The surface this nanobody covered was a largely helical patch on an HNH endonuclease family protein from Nocardia, where nonpolar side chains lay among polar ones, with a loop at one side. Nothing was measured here: both the structures and the effects on binding were computed.

Target sequence: MTWLQRGGTGVEVDAECRPAAGSWYSAYDEQTVAEPADVDIDHVVALAEAWRSGPANGPEQREQFANDVNSPLLIAVTASSNRSKSDRDPVDWLPPSSGYWCTYAQMWVAVKSTWSLTLQQAEQDKLAQLLQG

Starting nanobody (VHH): QVQLVESGGGLVQAGGTLKLSCAASGSISNVLSLAWYRQAPGKQRELVASIFPLNIIYYADSVKGRFTISKDNAENTLYLRMNSLKPEDTAVYYCKATLYRHGRPEHYWGQGTQVTVSS

Modelled complex:
Amino acid sequence: MTWLQRGGTGVEVDAECRPAAGSWYSAYDEQTVAEPADVDIDHVVALAEAWRSGPANGPEQREQFANDVNSPLLIAVTASSNRSKSDRDPVDWLPPSSGYWCTYAQMWVAVKSTWSLTLQQAEQDKLAQLLQG
Amino acid sequence: QVQLVESGGGLVQAGGTLKLSCAASGSISNVLSLAWYRQAPGKQRELVASIFPLNIIYYADSVKGRFTISKDNAENTLYLRMNSLKPEDTAVYYCKATLYRHGRPEHYWGQGTQVTVSS
Repeated sequence: MTWLQRGGTGVEVDAECRPAAGSWYSAYDEQTVAEPADVDIDHVVALAEAWRSGPANGPEQREQFANDVNSPLLIAVTASSNRSKSDRDPVDWLPPSSGYWCTYAQMWVAVKSTWSLTLQQAEQDKLAQLLQG
Repeated sequence: QVQLVESGGGLVQAGGTLKLSCAASGSISNVLSLAWYRQAPGKQRELVASIFPLNIIYYADSVKGRFTISKDNAENTLYLRMNSLKPEDTAVYYCKATLYRHGRPEHYWGQGTQVTVSS
């Protein structure tokens, strides 16, 4: 089952076993969408941010990071929220839904802890604020 | 399946010290937070202390400076050291873990351990 199938409900597949219909809730903007084309699988910490934040051990570590489907790294969200987020950190971008900010901060620090990535001071201050509330 | 079991509660005189433990069994991965909550009779459950990844720690104002949250990853155990205990600290203390599973945060609670502080 693909990540998109795991992230949605009532997912129907086409003849090539690709998602063709379903229901996906995006915690970033509190939207529910029915079309697979309107859903992205977001890296909570974007690949570009991860590369800026830590010593890369080369192509193998980057591939492992990009493909880690079992951590808080990946989330199904609307394509519009994902495009708005781009590769930005919590200082420069937060999900439109403020009710999700504490969870988002927890996922961010969990990913950076798991992969031994660094925090800039402004990033650390913002995350501490979000985790309180 | 994750199970949390608290221990270390009991009866103690005001000004005393207790150390609570929360032993986790099962697969503990993708931890978003670990926390202690407490609930006094007739009151709602309240957050006491949290530990987030990168060792980011929060304490409620009522316990700050007296309580210390910590964890031992090798033992899969969360601790709460409680110093300078007061009768108003009397409550059932609960351990909570939040893990990222199945594409979402999932919350796990222990059964609680009673702390009673006598004057």

Numbering is sequential along each chain and follows no antibody scheme. At the start, the binder's CDR2 lay along the helices, with Phe52 against target Gln106 and Leu131, Pro53 against Val109 and Ala110, Leu54 against Ser113 and Leu119, Ile56 on Leu131, and Tyr58 on Gln132. Binder Asn30 and Leu32 in CDR1 and Tyr100 in CDR3 met the target loop around Pro72. Each step was compared with the baseline, meaning the best design up to that point.

The first step changed binder Ser33 to Ala, Pro53 to Ile and Leu54 to Gly, and was predicted to weaken binding greatly. No reliable pose emerged, so only the old contacts offered clues. Glycine removed the side chain that had reached target Ser113 and Leu119, while isoleucine may have fitted poorly where proline's compact ring had sat.

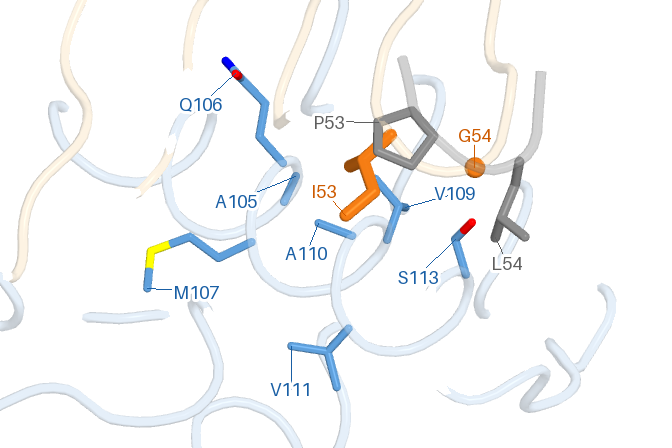
Pro53 to Ile and Leu54 to Gly are laid onto the earlier pose near target Val109, Ala110 and Ser113, with old side chains gray, new ones orange and target residues blue. In every panel, a dashed line is a polar contact in that particular model; the text goes by what most predictions agree on, which may be fewer bonds.

Again from the starting design, Asn30 to Tyr, Ser33 to Thr and Leu54 to Thr made the nanobody less likely to bind, by the model. Its placement was uncertain. Asn30 had hydrogen-bonded to the backbone of target Asn70, which a bulky tyrosine might not manage, and threonine offered less nonpolar reach than leucine.

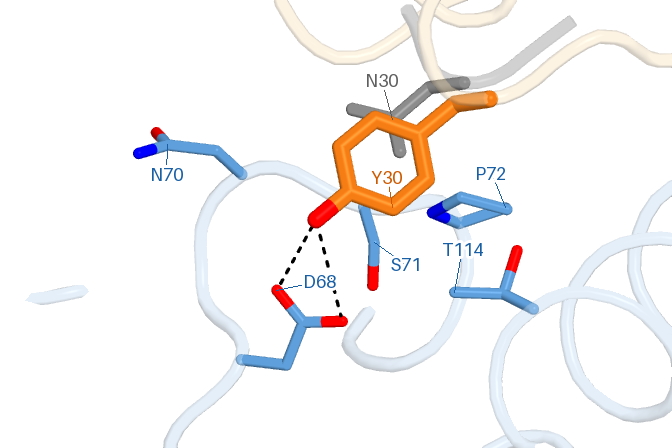
Asn30 to Tyr is shown beside target Asn70, Ser71 and Pro72.

Next came Tyr58 to Ile, Tyr100 to Trp and Arg101 to Tyr, which together were predicted to strengthen binding. Trp100 kept the tyrosine's contacts with target Ser71, Pro72 and Met107, added Ile75, and hydrogen-bonded to the backbone of Ser71 instead of Leu74. Ile58 still lay against target Gln132, position 101 had no lasting contact before or after, and binder Asn30 came off Pro72. The broader indole ring seemed the likeliest contributor, though it was not tested alone. All three replacements entered the baseline.

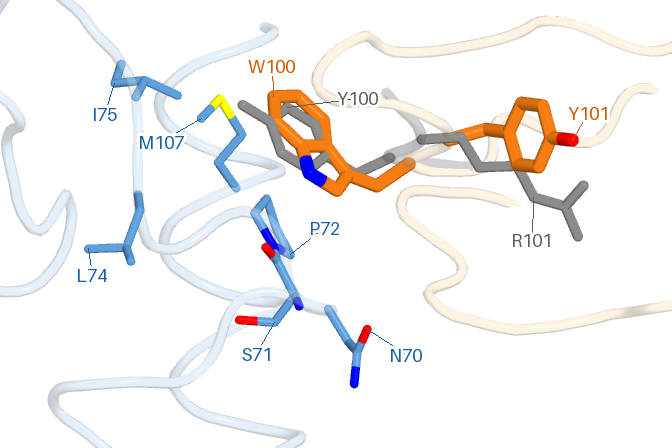
Tyr100 to Trp and Arg101 to Tyr appear with target Ser71, Pro72, Ile75 and Met107.

With Asn30 to Gly, Phe52 to Tyr and Pro53 to Phe, the model found binding far less likely. Gly30 gave up the hydrogen bond to target Asn70. Tyr52 kept the same partners as phenylalanine, and Phe53 added target Ser113 to Val109 and Ala110. The contacts hardly explained so large a drop, although adding a glycine and removing a proline may have loosened the binder's loops.

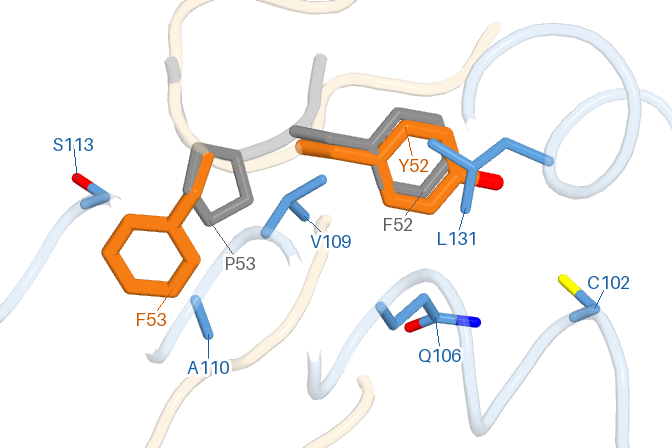
Pro53 to Phe and Phe52 to Tyr are drawn with target Gln106, Val109, Ala110 and Leu131.

Changing Asn30 to Gln, Phe52 to Gly and Leu54 to Trp was predicted to weaken binding sharply, and the model could not settle on a pose. Glycine deleted the ring that had rested on target Gln106 and Leu131. That loss could have been enough, so it remained unclear whether tryptophan was too large for position 54.

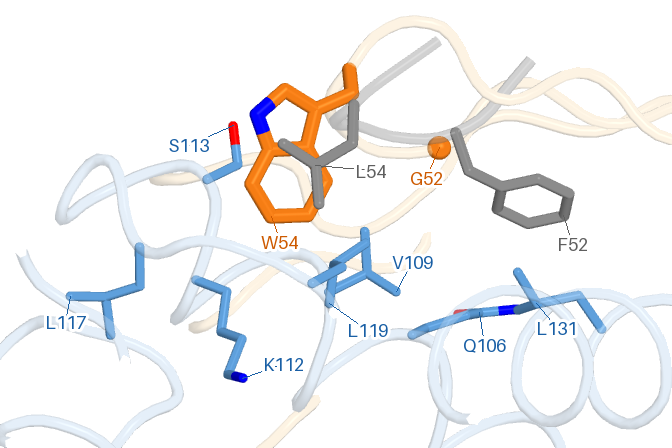
Leu54 to Trp and Phe52 to Gly are shown near target Gln106, Ser113, Leu119 and Leu131.

The following step combined Val31 to Ala, Pro53 to Ala and Leu54 to Thr, leaving the design much less likely to bind in the model. There was no dependable complex to inspect. Val31 had only grazed target Ala110, so I suspected the CDR2 replacements, which trimmed the nonpolar surface facing target Val109, Ala110 and Leu119.

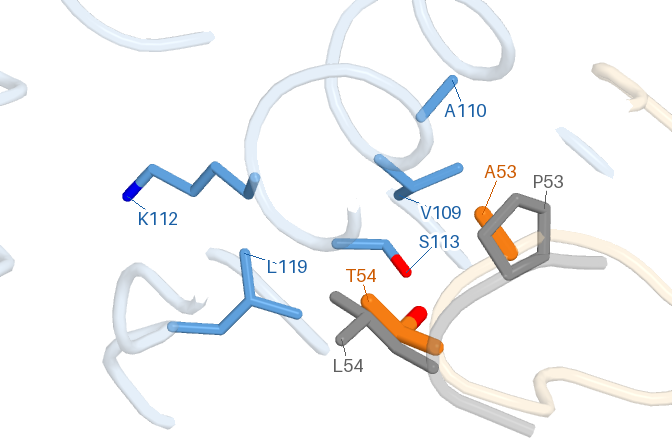
Leu54 to Thr and Pro53 to Ala appear alongside target Val109, Ala110, Ser113 and Leu119.

Leu32 to Phe, Phe52 to Gln and Leu54 to Thr brought a large predicted weakening of binding, with no trustworthy pose. Both CDR2 replacements put polar groups where hydrophobic side chains had covered target Leu131, Val109 and Leu119. Burying such groups without hydrogen-bond partners is costly, which may have been the trouble.

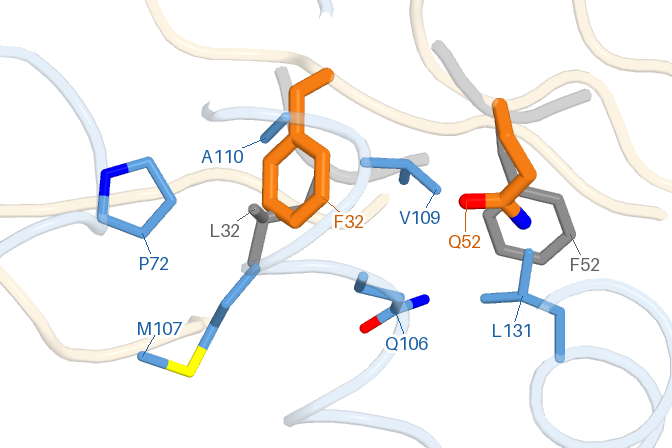
Leu32 to Phe and Phe52 to Gln are seen with target Pro72, Gln106 and Leu131.

A step confined to CDR2, Leu54 to Ser, Ile56 to Met and Ile58 to Leu, made binding far less likely by the model. The nanobody shifted on the target. Ser54 lost the leucine's hold on target Val109, Ser113 and Leu119 and merely brushed Thr103, while Met56 and Leu58 ended up at the target's Pro72 loop, having left Leu131 and Gln132. This suggested that the original side chains together had held CDR2 in register on the helices.

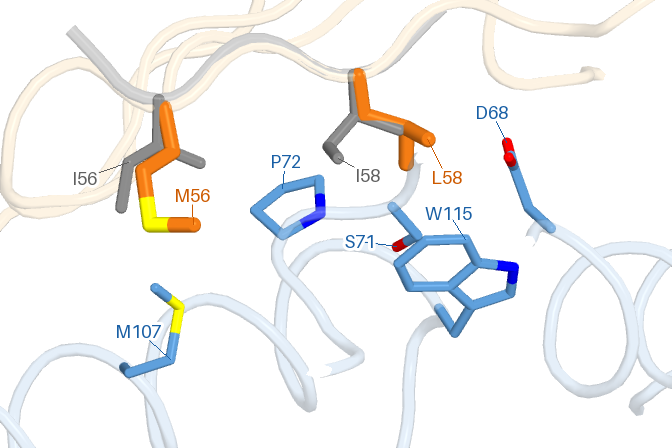
Ile58 to Leu and Ile56 to Met are shown near target Ser71 and Pro72, with the old binder laid onto the new pose.

For Phe52 to Arg, Pro53 to Thr and Ile58 to Met, the prediction was much weaker binding. The variant could not be placed with confidence. A flexible, charged arginine was probably a poor substitute for a phenyl ring beside target Leu131, and threonine lacked proline's restraint on the backbone.

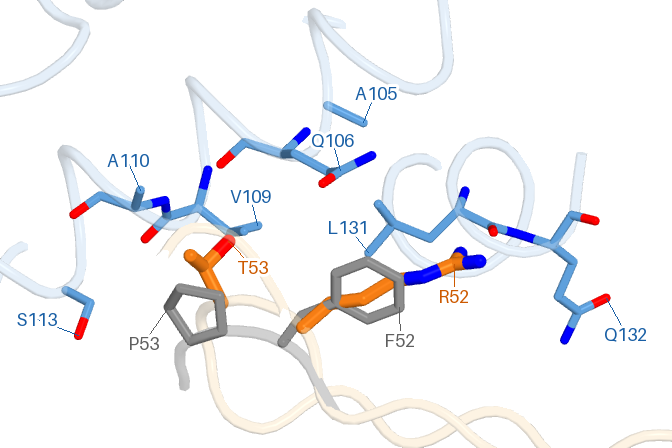
Phe52 to Arg and Pro53 to Thr are laid onto the earlier pose beside target Gln106, Val109, Ala110 and Leu131.

Asn30 to Asp, Leu32 to Trp and Phe52 to Leu were tried next, and the model rated the result far less likely to bind. No clear pose was found. Unlike asparagine, aspartate normally cannot donate a side-chain hydrogen bond to a backbone carbonyl, which may have mattered at target Asn70. Tryptophan may also have crowded target Pro72 and Gln106, and Leu52 offered no flat aromatic face.

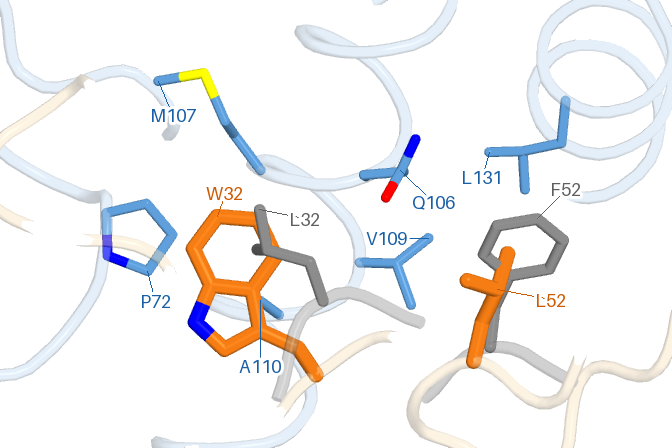
Leu32 to Trp and Phe52 to Leu are drawn with target Pro72, Gln106, Met107 and Leu131.

The combination of Asn30 to Leu, Leu32 to Ala and Phe52 to Tyr was predicted to weaken binding severely. With the pose unresolved, the cause stayed uncertain. Tyrosine had earlier preserved the contacts at position 52, which pointed tentatively to CDR1, where a hydrogen-bonding amide and most of a leucine side chain were removed together.

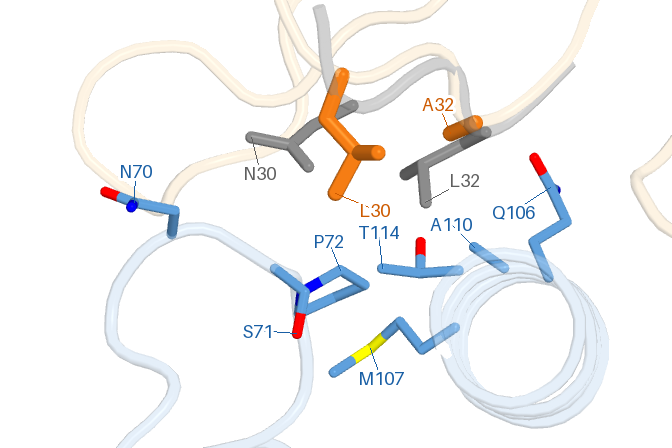
Asn30 to Leu and Leu32 to Ala are superimposed on the earlier pose near target Asn70, Pro72 and Gln106.

Still on the baseline from the third step, Phe52 to Tyr, Leu54 to Phe and Tyr59 to Trp made the design more likely to bind, by the model. Phe54 retained target Val109, Ser113 and Leu119 and also reached Lys112, whose long aliphatic stem can lie against a ring. Tyr52 stayed on target Gln106 and Leu131, and Trp59 just skimmed Gln132. Nearby, binder Pro53 traded Ala110 for Ser113, and Ile56 gained Gln124 and Ala128. Fuller coverage of the helices plausibly explained the gain, and the whole set was carried forward.

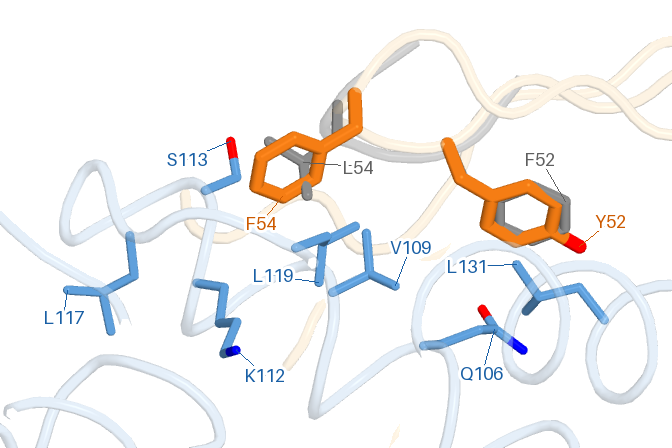
Leu54 to Phe and Phe52 to Tyr appear with target Gln106, Val109, Lys112, Leu119 and Leu131.

From there, Leu32 to Ile, Ser33 to Thr and Ile58 to Arg were predicted to weaken binding. Ile32 still met target Gln106, but Thr33 lost a hydrogen bond that Ser33 made to that residue in this baseline. Arg58 kept target Gln132 and let go of Leu131, while binder Ile56 lost Gln124 and Trp100 lost Met107. New hydrogen bonds to target Thr114 and Gln132 apparently did not compensate, and the baseline stood.

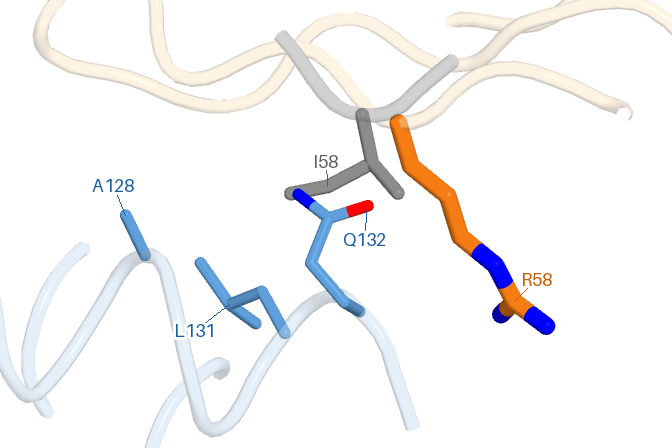
Ile58 to Arg is shown beside target Ala128, Leu131 and Gln132.

Val31 to Thr, Leu32 to Thr and Tyr101 to Leu followed, with stronger binding predicted. Thr31 settled against target Ser113 and Thr114, suitable neighbors for a small polar side chain. Thr32 withdrew from target Gln106, and Leu101 made only glancing contact with Asn70. Binder Trp100 gave up its packing on Ser71 and gained Gln106 and Ala110, perhaps using room vacated by Leu32, and the Trp59 backbone hydrogen-bonded to target Gln132. The bond from binder Asn30 to target Asn70 disappeared, so it seemed dispensable here. This design became the baseline.

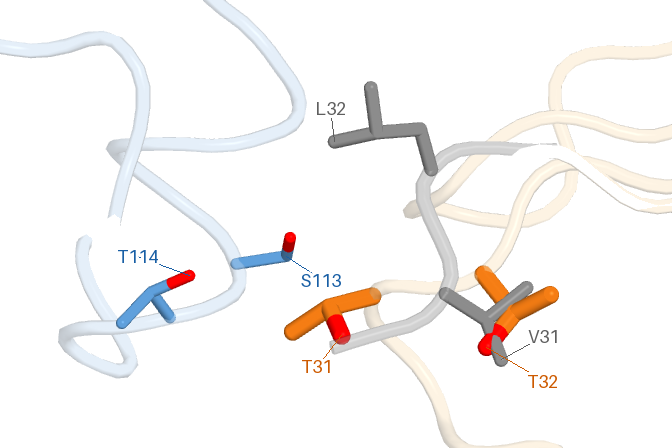
Val31 to Thr and Leu32 to Thr are shown with target Ser113 and Thr114, the old binder laid onto the new pose.

Replacing three more residues, Asn30 to Ser, Phe54 to Glu and Ile58 to Tyr, left the nanobody far less likely to bind in the model. The pose moved, neither Glu54 nor Tyr58 held a steady contact, and binder Ile56 lost target Gln124 and Leu131. A carboxylate was probably unwelcome against target Val109 and Leu119, even with Lys112 nearby. These replacements were dropped.

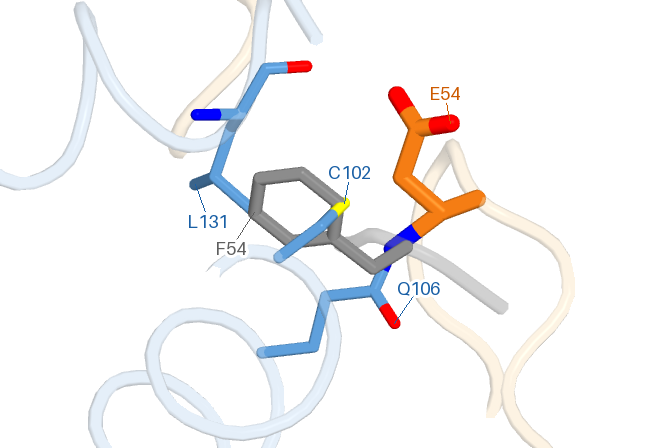
Phe54 to Glu is drawn with target Cys102, Gln106 and Leu131, the old binder laid onto the new pose.

The best design overall therefore carried Val31 to Thr, Leu32 to Thr, Phe52 to Tyr, Leu54 to Phe, Tyr58 to Ile, Tyr59 to Trp, Tyr100 to Trp and Arg101 to Leu. By the model it was far more likely to bind than the starting nanobody, and its interface was confidently predicted.

Final sequence: QVQLVESGGGLVQAGGTLKLSCAASGSISNTTSLAWYRQAPGKQRELVASIYPFNIIIWADSVKGRFTISKDNAENTLYLRMNSLKPEDTAVYYCKATLWLHGRPEHYWGQGTQVTVSS

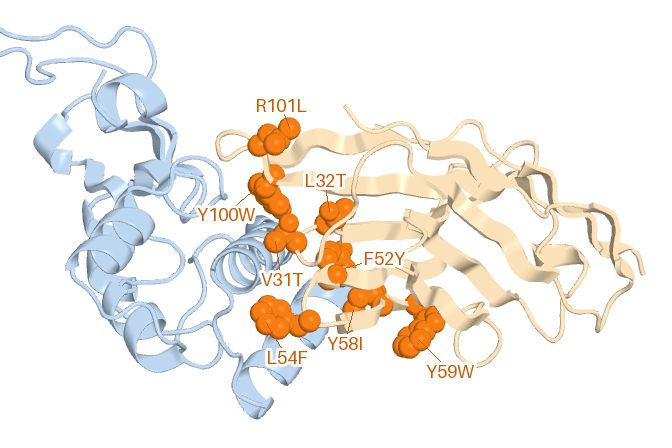
The whole final complex is shown with the target pale blue, the binder pale orange and the side chains that differ from the start as orange spheres.

Because the replacements came in groups, the preferences at single positions were inferences. What the predictions favored was a hydrophobic CDR2 on the target helices: an aromatic ring at binder position 52 against Gln106 and Leu131, proline at 53 over Val109, phenylalanine at 54 among Val109, Lys112, Ser113 and Leu119, and isoleucines at 56 and 58 around Leu131. Beside it they favored small threonines at 31 and 32, the former against target Ser113 and Thr114, and tryptophan at 100 bridging target Pro72 and the helix at Gln106, Met107 and Ala110. The backbone of binder His102 and Gly103 completed the site with hydrogen bonds to the target loop at Val69 and Asn70.

The things to avoid, by these predictions, were small, polar or charged residues at binder position 54, nonaromatic ones at 52, large rings at 32, and loss of Pro53. Every set that altered Asn30 or Ser33 also fared worse, although neither was a main contact in the final complex. Above all, the model favored keeping the target's Val109, Leu119 and Leu131 covered by well-fitting nonpolar side chains.